Shaping a minibinder for a Nonomuraea acyl-CoA thioesterase

The target is an acyl-CoA thioesterase from Nonomuraea: MVRFADIDSLGHVNNVRFLDYLEDARFEMFHLDPHRAGDGPFSSLVVAKHEIEYRRPLDFRAEPVRVETWVTEIRAVRFTLEHQILDDHDLYVTARSVIVAYDVKRGAPRRLNEDELAYLKRFAE

The starting design is a 73-residue minibinder: SPPAGYYGFANGTLVLNNFDADPAARIENRRYQIRGLRELIRDLEEAADPDQDDIAYFKGLLAQRERKLAALQ

Modelled complex:
Amino acid sequence: MVRFADIDSLGHVNNVRFLDYLEDARFEMFHLDPHRAGDGPFSSLVVAKHEIEYRRPLDFRAEPVRVETWVTEIRAVRFTLEHQILDDHDLYVTARSVIVAYDVKRGAPRRLNEDELAYLKRFAE
Amino acid sequence: SPPAGYYGFANGTLVLNNFDADPAARIENRRYQIRGLRELIRDLEEAADPDQDDIAYFKGLLAQRERKLAALQ
């Protein structure tokens, strides 16, 4: 049993759980959703940098929260994601992640291809 | 299809329904992810010119998700 699901002593969602929510959003966005849409999934992505700010505690509850994700920067071999965890009332977490595309055979960054760029641009601000 | 009432993803937004109120929902979410990866890997393997590096990458992700699921049980 993974222990990261533990609630802190005040009944708030543990900070480690927020990292899981962000990972779930990236997982859906880059691996499952493109495949279901008939696009090739992104392969060989590595998180080079992850910044997260815990702005407000989130209590366990039945009401949903949202993880909103969009793209703020696209470069030849990397792109930047912004995340927010929020509901209609409050902003709980903000995060920024730098994602690098890699060529596993070369052990080096690779260029994002045309399909990947088009997909990223659909979520760009 | 994702389990009803657990989450939905569209247009850069992931909704986390029944947010941690039910540990069983977390297990079902992990199972959904694993099924999606298995379908993706199968489709890659059945492609006309399979890319073995891509297949290995997604098999690594699958193993990671299987470990996360095992840790919840």
């Amino acid at each position: 049993m993974v222990r990261f699901a533990d609630i802190d002593s005040l009944g708030h969602v543990n900070n480690v759980r927020f990292l899981d929510y962000l990972e779930d959003a990236r997982f859906e966005m880059f691996h499952l959703d493109p495949h279901r849409a008939g696009d090739g999934p992104f392969s060989s992505l590595v998180v080079a940098k992850h910044e997260i700010e815990y702005r407000r505690p989130l209590d366990f509850r039945a009401e949903p929260v949202r993880v909103e994700t969009w793209v703020t920067e696209i470069r030849a071999v990397r792109f930047t994601l912004e995340h927010q965890i929020l509901d209609d009332h409050d902003l709980y977490v903000t995060a920024r992640s730098v994602i690098v595309a890699y060529d596993v055979k070369r052990g080096a960054p690779r260029r994002l291809n045309e399909d990947e760029l088009a997909y990223l641009k659909r979520f760009a601000e | 299809s994702p389990p009803a009432g657990y989450y939905g993803f569209a247009n850069g937004t992931l909704v986390l329904n029944n947010f941690d109120a039910d540990p069983a929902a977390r297990i079902e979410n992990r199972r959904y992810q694993i099924r999606g990866l298995r379908e993706l890997i199968r489709d890659l393997e059945e492609a006309a010119d399979p890319d073995q590096d891509d297949i290995a990458y997604f098999k690594g992700l699958l193993a990671q998700r299987e470990r996360k699921l095992a840790a919840l049980q």

The site has two parts. The binder's second strand pairs with the target strand running from Val65 to Thr69. The binder's two helices lie against a helical surface where the target presents acidic Glu23 and Asp24, the rings of Phe27, His31 and His35, and a neighbouring loop from Pro41 to Ser44. All structures and binding effects here are computed, not measured. Each trial makes one or two swaps in the current lead, meaning the best design so far.

1. The mutant with glutamate in place of Leu14 and leucine in place of Phe58 is predicted to bind less avidly than the starting design. Leu14, in the binder's second strand, rests against target Ala25, while Phe58, in its second helix, meets target His31, Pro41 and Ser43. The variant cannot be placed reliably on the target. Charging a nonpolar contact or removing an aromatic ring could each be costly, and neither swap is kept.

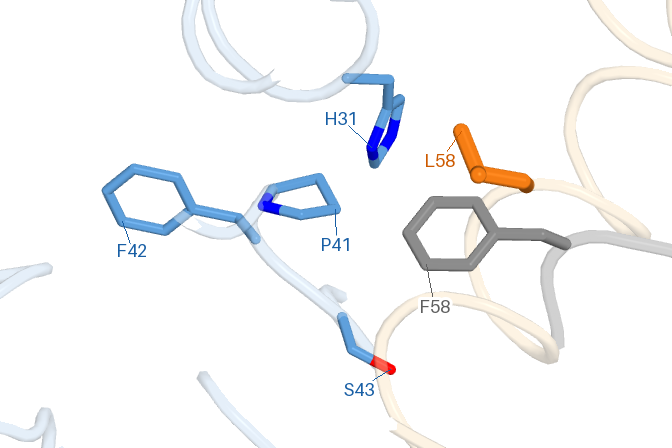
Leucine in place of Phe58, overlaid on the earlier pose near target His31, Pro41 and Ser43, with the old side chain gray, the new one orange and target residues blue. The close-ups each come from a single predicted structure, whose polar contacts are dashed; only those that persist from model to model count as bonds in the text.

2. Proline in place of Asp20, together with leucine in place of Phe58, shifts modelled binding unfavorably. The binder's Asp20 sits in a loop, forming a salt bridge with target Arg17 and touching target Phe60. Proline cannot supply that charge and restricts the backbone. Again no dependable pose emerges, and the loss could come from either swap. The lead stands.

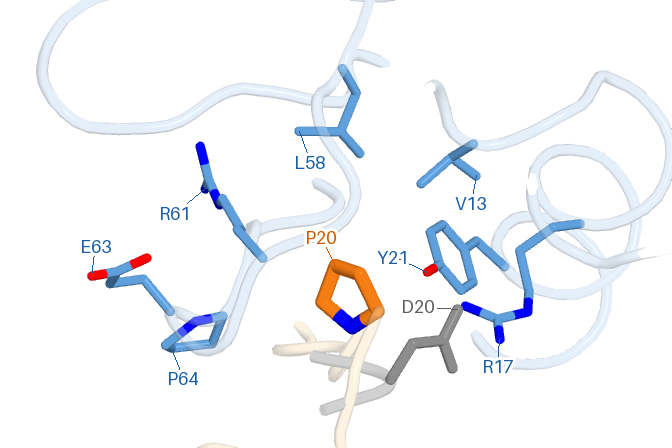
Proline in place of binder Asp20, with target residues including Arg17, Tyr21 and Leu58.

3. The variant with threonine in place of Leu40 is expected to bind about as tightly as the current lead. From the binder's first helix, both side chains reach target His35 and Pro41, so the smaller, more polar residue appears to do the same job. New hydrogen bonds from binder Tyr57 to target His31 and from binder Gln64 to target Glu23 bring no net gain. Leucine stays.

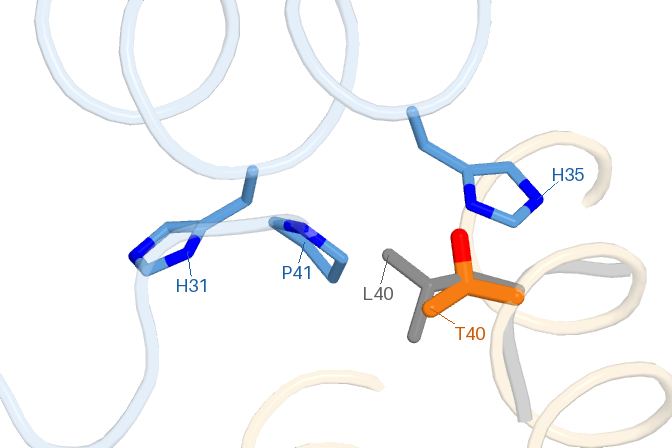
Threonine in place of Leu40, beside target His31, His35 and Pro41.

4. With leucine in place of Gln73, the binder is predicted to hold the target just as the current lead does. Neither residue makes a lasting target contact from this position at the end of the chain, so the added hydrophobic surface presumably has nothing to work on. The swap is not kept.

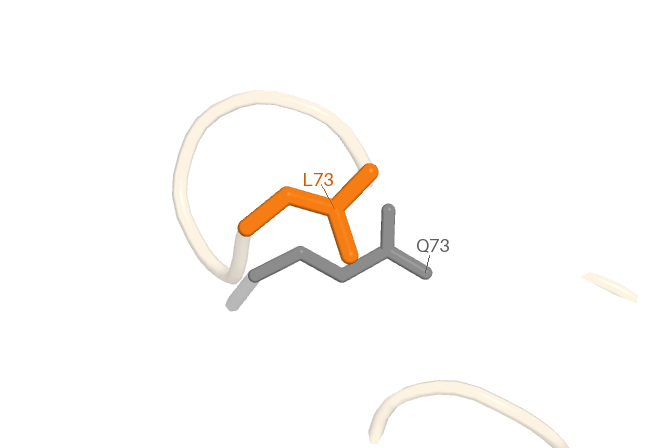
Leucine in place of Gln73, with no target residue near enough to draw.

5. Methionine in place of Lys68 leaves computed binding where it was. The lysine, in the binder's second helix, forms a salt bridge with target Glu23, whereas methionine finds no steady partner. Binder Arg65 also loses its bridge to target Asp24, and binder Val15 gains contact with target Arg66. These bridges may be worth little on balance, as is common where water competes for the charges. Lysine stays.

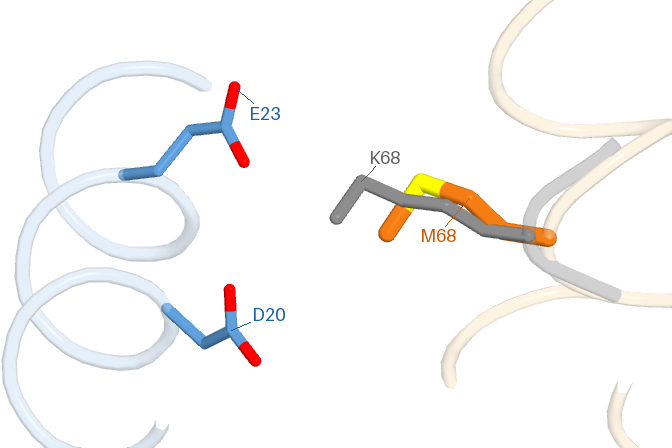
Methionine in place of Lys68, near target Asp20 and Glu23.

6. The variant with valine in place of Leu16 is modelled as binding about as tightly as the current lead. Both residues lean on target Tyr21 from the binder's second strand, although the backbone hydrogen bond to target Val65 no longer appears with valine. A shorter nonpolar side chain seems adequate against this ring. The lead is unchanged.

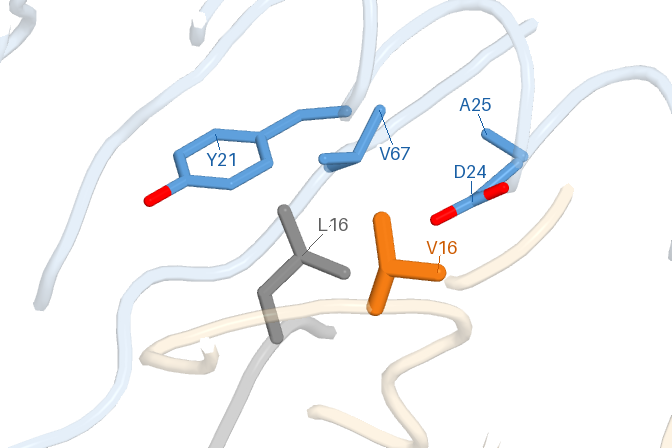
Valine in place of Leu16, with the old binder overlaid on the new pose near target Tyr21, Asp24, Ala25 and Val67.

7. The mutant with alanine in place of Leu37 is expected to bind more avidly than the current lead. Alanine still meets target Phe27 from the first helix, despite having only a methyl group. Nearby, binder Tyr32 settles against target Arg36, and binder Gln33 trades a hydrogen bond to target Asp24 for contact with target Leu32. Less bulk may let the helix seat better over the phenyl ring. This variant becomes the lead.

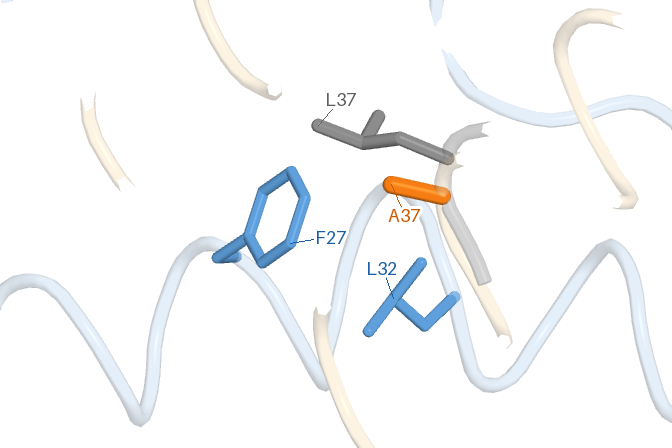
Alanine in place of Leu37, beside target Phe27 and Leu32.

8. Proline in place of Lys68 shifts predicted binding unfavorably. In this lead the lysine bridges to target Asp20 and Glu23. Proline keeps neither contact, and binder Gln64 loses its hydrogen bond to target Glu23. Since methionine removes the same charge harmlessly in the earlier lead, the likelier cause is distortion of the helix by proline, which has no backbone amide hydrogen to donate. The swap is dropped.

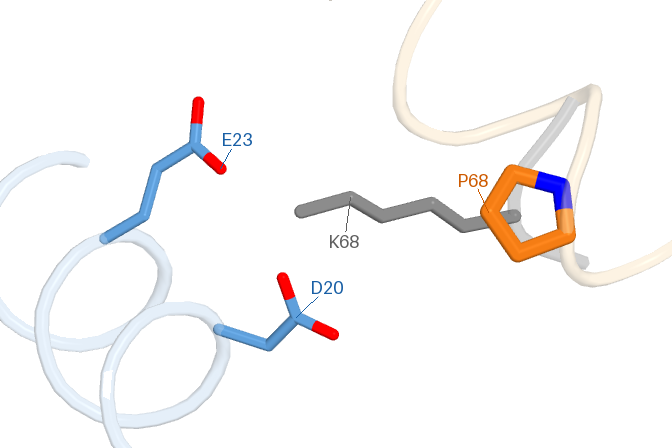
Proline in place of Lys68, near target Asp20 and Glu23.

9. The variant with isoleucine in place of Leu40 is predicted to bind far more tightly than the current lead. Isoleucine keeps the contacts with target His35 and Pro41 and adds target His31. Binder Tyr32 also takes over from binder Tyr6 in hydrogen bonding to target Glu28. Threonine branches at the same carbon yet gives no gain in the starting design, so the benefit may need both this shape and nonpolar bulk. Ile40 joins Ala37 in the lead.

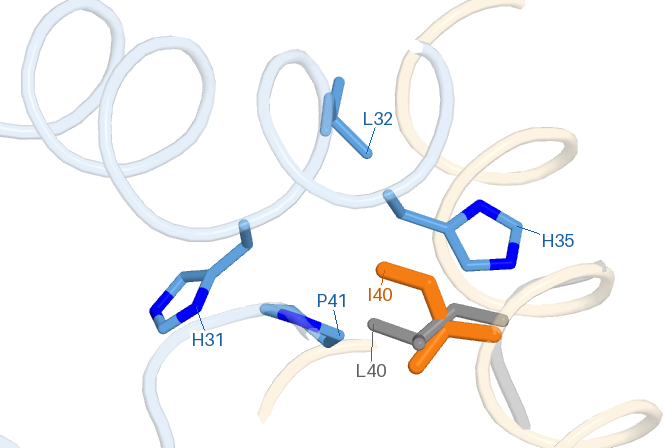
Isoleucine in place of Leu40, among target His31, Leu32, His35 and Pro41.

10. With histidine in place of Ile40 and valine in place of Leu61, the mutant is expected to bind far less avidly than the current lead. Both original residues touch target His31, one from each binder helix, and Leu61 also covers target Phe27. No trustworthy pose is available for the variant. A polar ring and a shorter side chain could each spoil this shared patch, but their effects cannot be separated. Neither is kept.

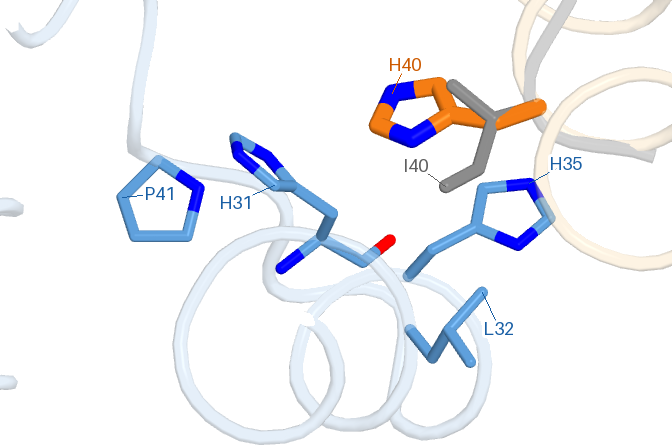
Histidine in place of Ile40, with target His31, Leu32, His35 and Pro41.

11. Alanine in place of Tyr57 shifts modelled binding sharply for the worse. From the second helix, tyrosine lies against target His31, Ser43 and Ser44 and hydrogen bonds to target His31 and the backbone of target Leu45. Alanine only grazes the serines, and binder Ile40 and Leu61 lose some packing too. Tyrosine's broad ring and hydroxyl apparently suit this partly polar surface, and it stays.

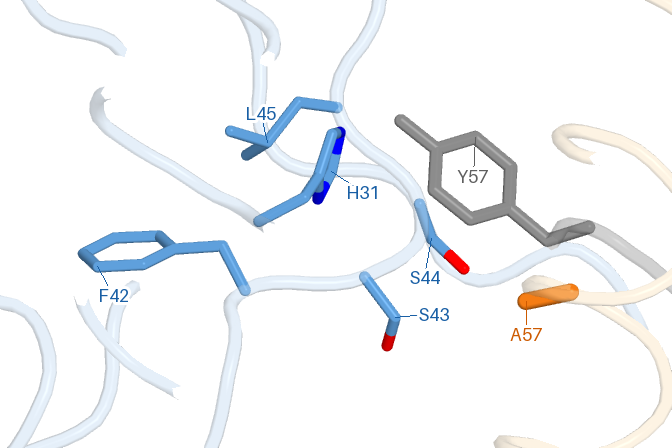
Alanine in place of Tyr57, near target His31, Ser43, Ser44 and Leu45.

12. The variant with tryptophan in place of Phe58 is computed to bind far less tightly than the current lead. The larger ring keeps contact with target His31 and Pro41 but loses target Ser43. Binder Ile40 parts from target His31 and Pro41, and binder Tyr57 loses its hydrogen bond to that histidine. Tryptophan probably crowds its neighbours out of position, and the lead keeps phenylalanine.

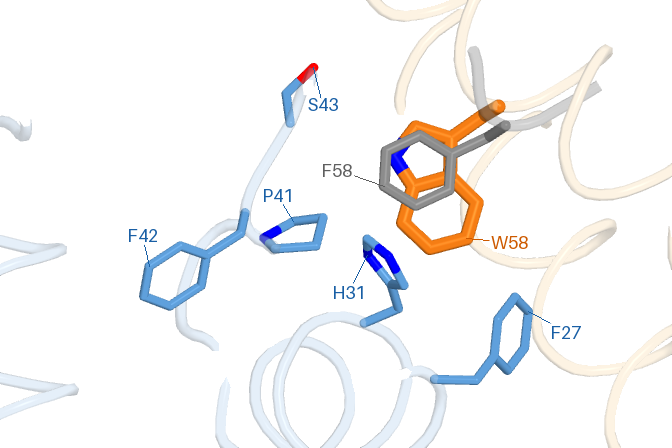
Tryptophan in place of Phe58, among target Phe27, His31, Pro41 and Ser43.

13. The mutant with aspartate in place of Phe9 and glutamate in place of Asp53 is predicted to bind less avidly than the current lead. Phe9, in the binder's first strand, touches target Ala25, Glu28, Met29, Thr69 and Phe123, while aspartate holds none of them. In the second helix, Glu53 still touches target Lys105 but lacks the salt bridge made by Asp53. Lost packing, lost charge pairing or both may be responsible. Both swaps are dropped.

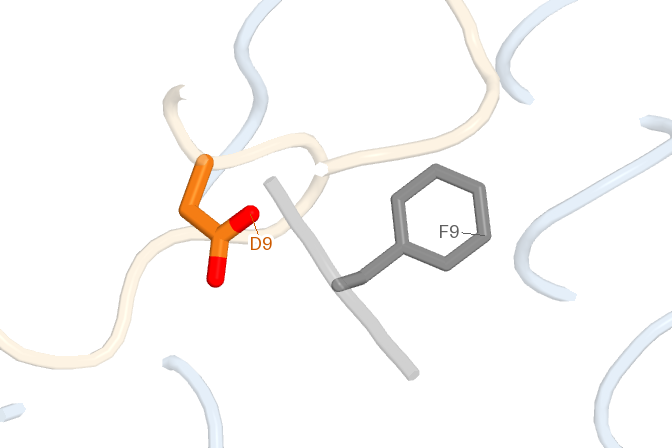
Aspartate in place of Phe9, with the old binder overlaid on the new pose and no target residue close enough to draw.

14. Lysine in place of Ala37 causes a large unfavorable shift in predicted binding. In this lead alanine only brushes target Phe27 and Leu32. Lysine presses on that phenylalanine, while binder Tyr32 loses its packing against target Glu28 and Leu32, and new salt bridges elsewhere do not compensate. Taken with the leucine comparison, this suggests there is little room here. Alanine stays.

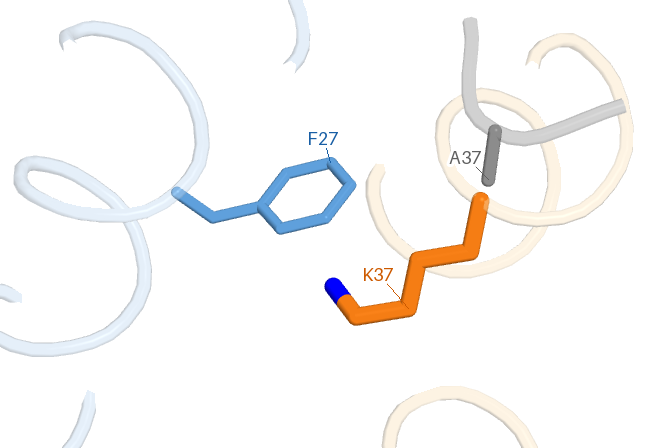
Lysine in place of Ala37, beside target Phe27.

15. The variant with asparagine in place of Arg65 is expected to bind less tightly than the current lead. Arginine extends from the second helix along target Phe27 and forms salt bridges with target Glu23 and Asp24. Asparagine scarcely reaches the ring, and binder Leu61 loses contact with target His31. Both length and positive charge probably help at this acidic patch, and arginine is retained.

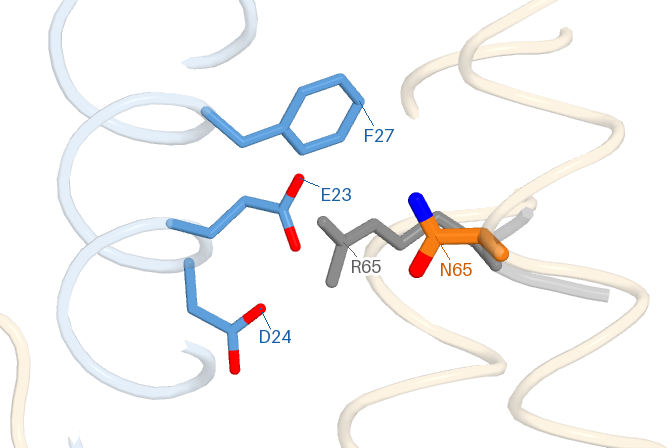
Asparagine in place of Arg65, near target Glu23, Asp24 and Phe27.

16. With phenylalanine in place of Val15, the mutant is modelled as binding less avidly than the current lead. This second-strand position switches its contact from target Pro64 to target Arg66. Binder Asp20 and Ala21 come away from target Phe60, and binder Asp53 loses its bridge to target Lys105. The bulky ring may shift how the whole binder sits. Valine stays.

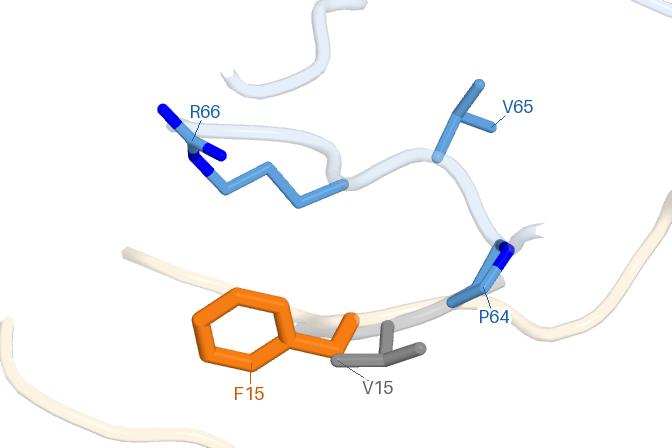
Phenylalanine in place of Val15, beside target Pro64, Val65 and Arg66.

17. Isoleucine in place of Tyr6, together with proline in place of Asn17, shifts predicted binding favorably. Both positions lie in binder loops. Tyr6 rests on target Phe123, whereas Ile6 only skims target Glu28, and position 17 makes glancing contacts before and after. Direct contacts thus explain little. Elsewhere, binder Gly12 and Phe19 gain backbone hydrogen bonds to target Thr69 and Tyr21 respectively, and binder Asn18 meets target Leu58. The pair may help align the strand and its adjoining loop, though neither swap can be credited alone. Both are carried forward.

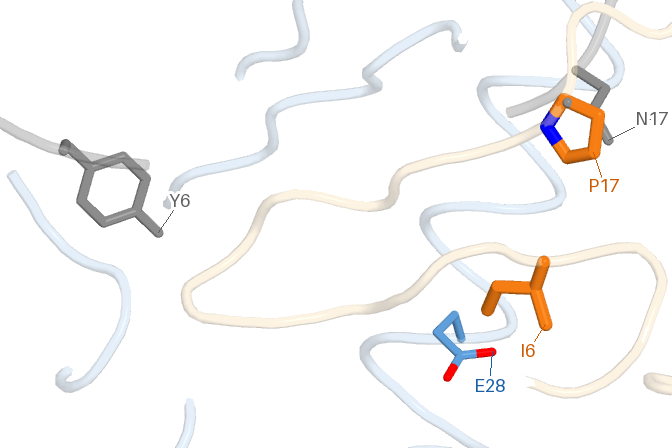
Isoleucine in place of Tyr6 and proline in place of Asn17, with the old binder overlaid on the new pose and target Glu28 drawn.

The best design overall carries Ile6, Pro17, Ala37 and Ile40, and is predicted to bind far better than the starting design.

Its sequence is: SPPAGIYGFANGTLVLPNFDADPAARIENRRYQIRGAREIIRDLEEAADPDQDDIAYFKGLLAQRERKLAALQ

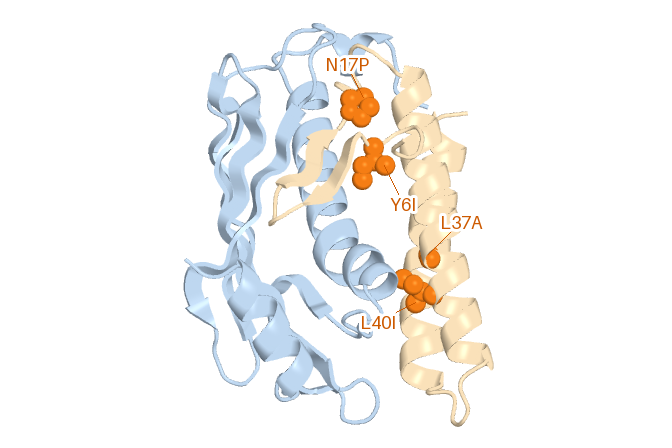
The whole final complex, with the target pale blue, the binder pale orange and the side chains that differ from the start as orange spheres.

The predictions favor a closely fitted cluster around target Phe27, His31, His35 and Pro41. On the binder, that means small alanine at 37, branched nonpolar isoleucine at 40, tyrosine at 57 and phenylalanine at 58, with Leu61 alongside. They also favor a long, positive side chain at binder position 65, facing target Glu23 and Asp24.

Along the target's strand, the favored design keeps its backbone pairing, a compact Val15 and the Ile6 and Pro17 pair. It also retains binder Phe9, Leu14, Asp20 and Asp53, although these, like Leu61, are tested only in double swaps. Binder positions 16, 68 and 73 tolerate valine, methionine and leucine respectively, without gain. The predictions argue against long side chains at 37, removing the ring at 57, enlarging it at 58, adding one at 15, a short neutral residue at 65, and proline within the helix at 68.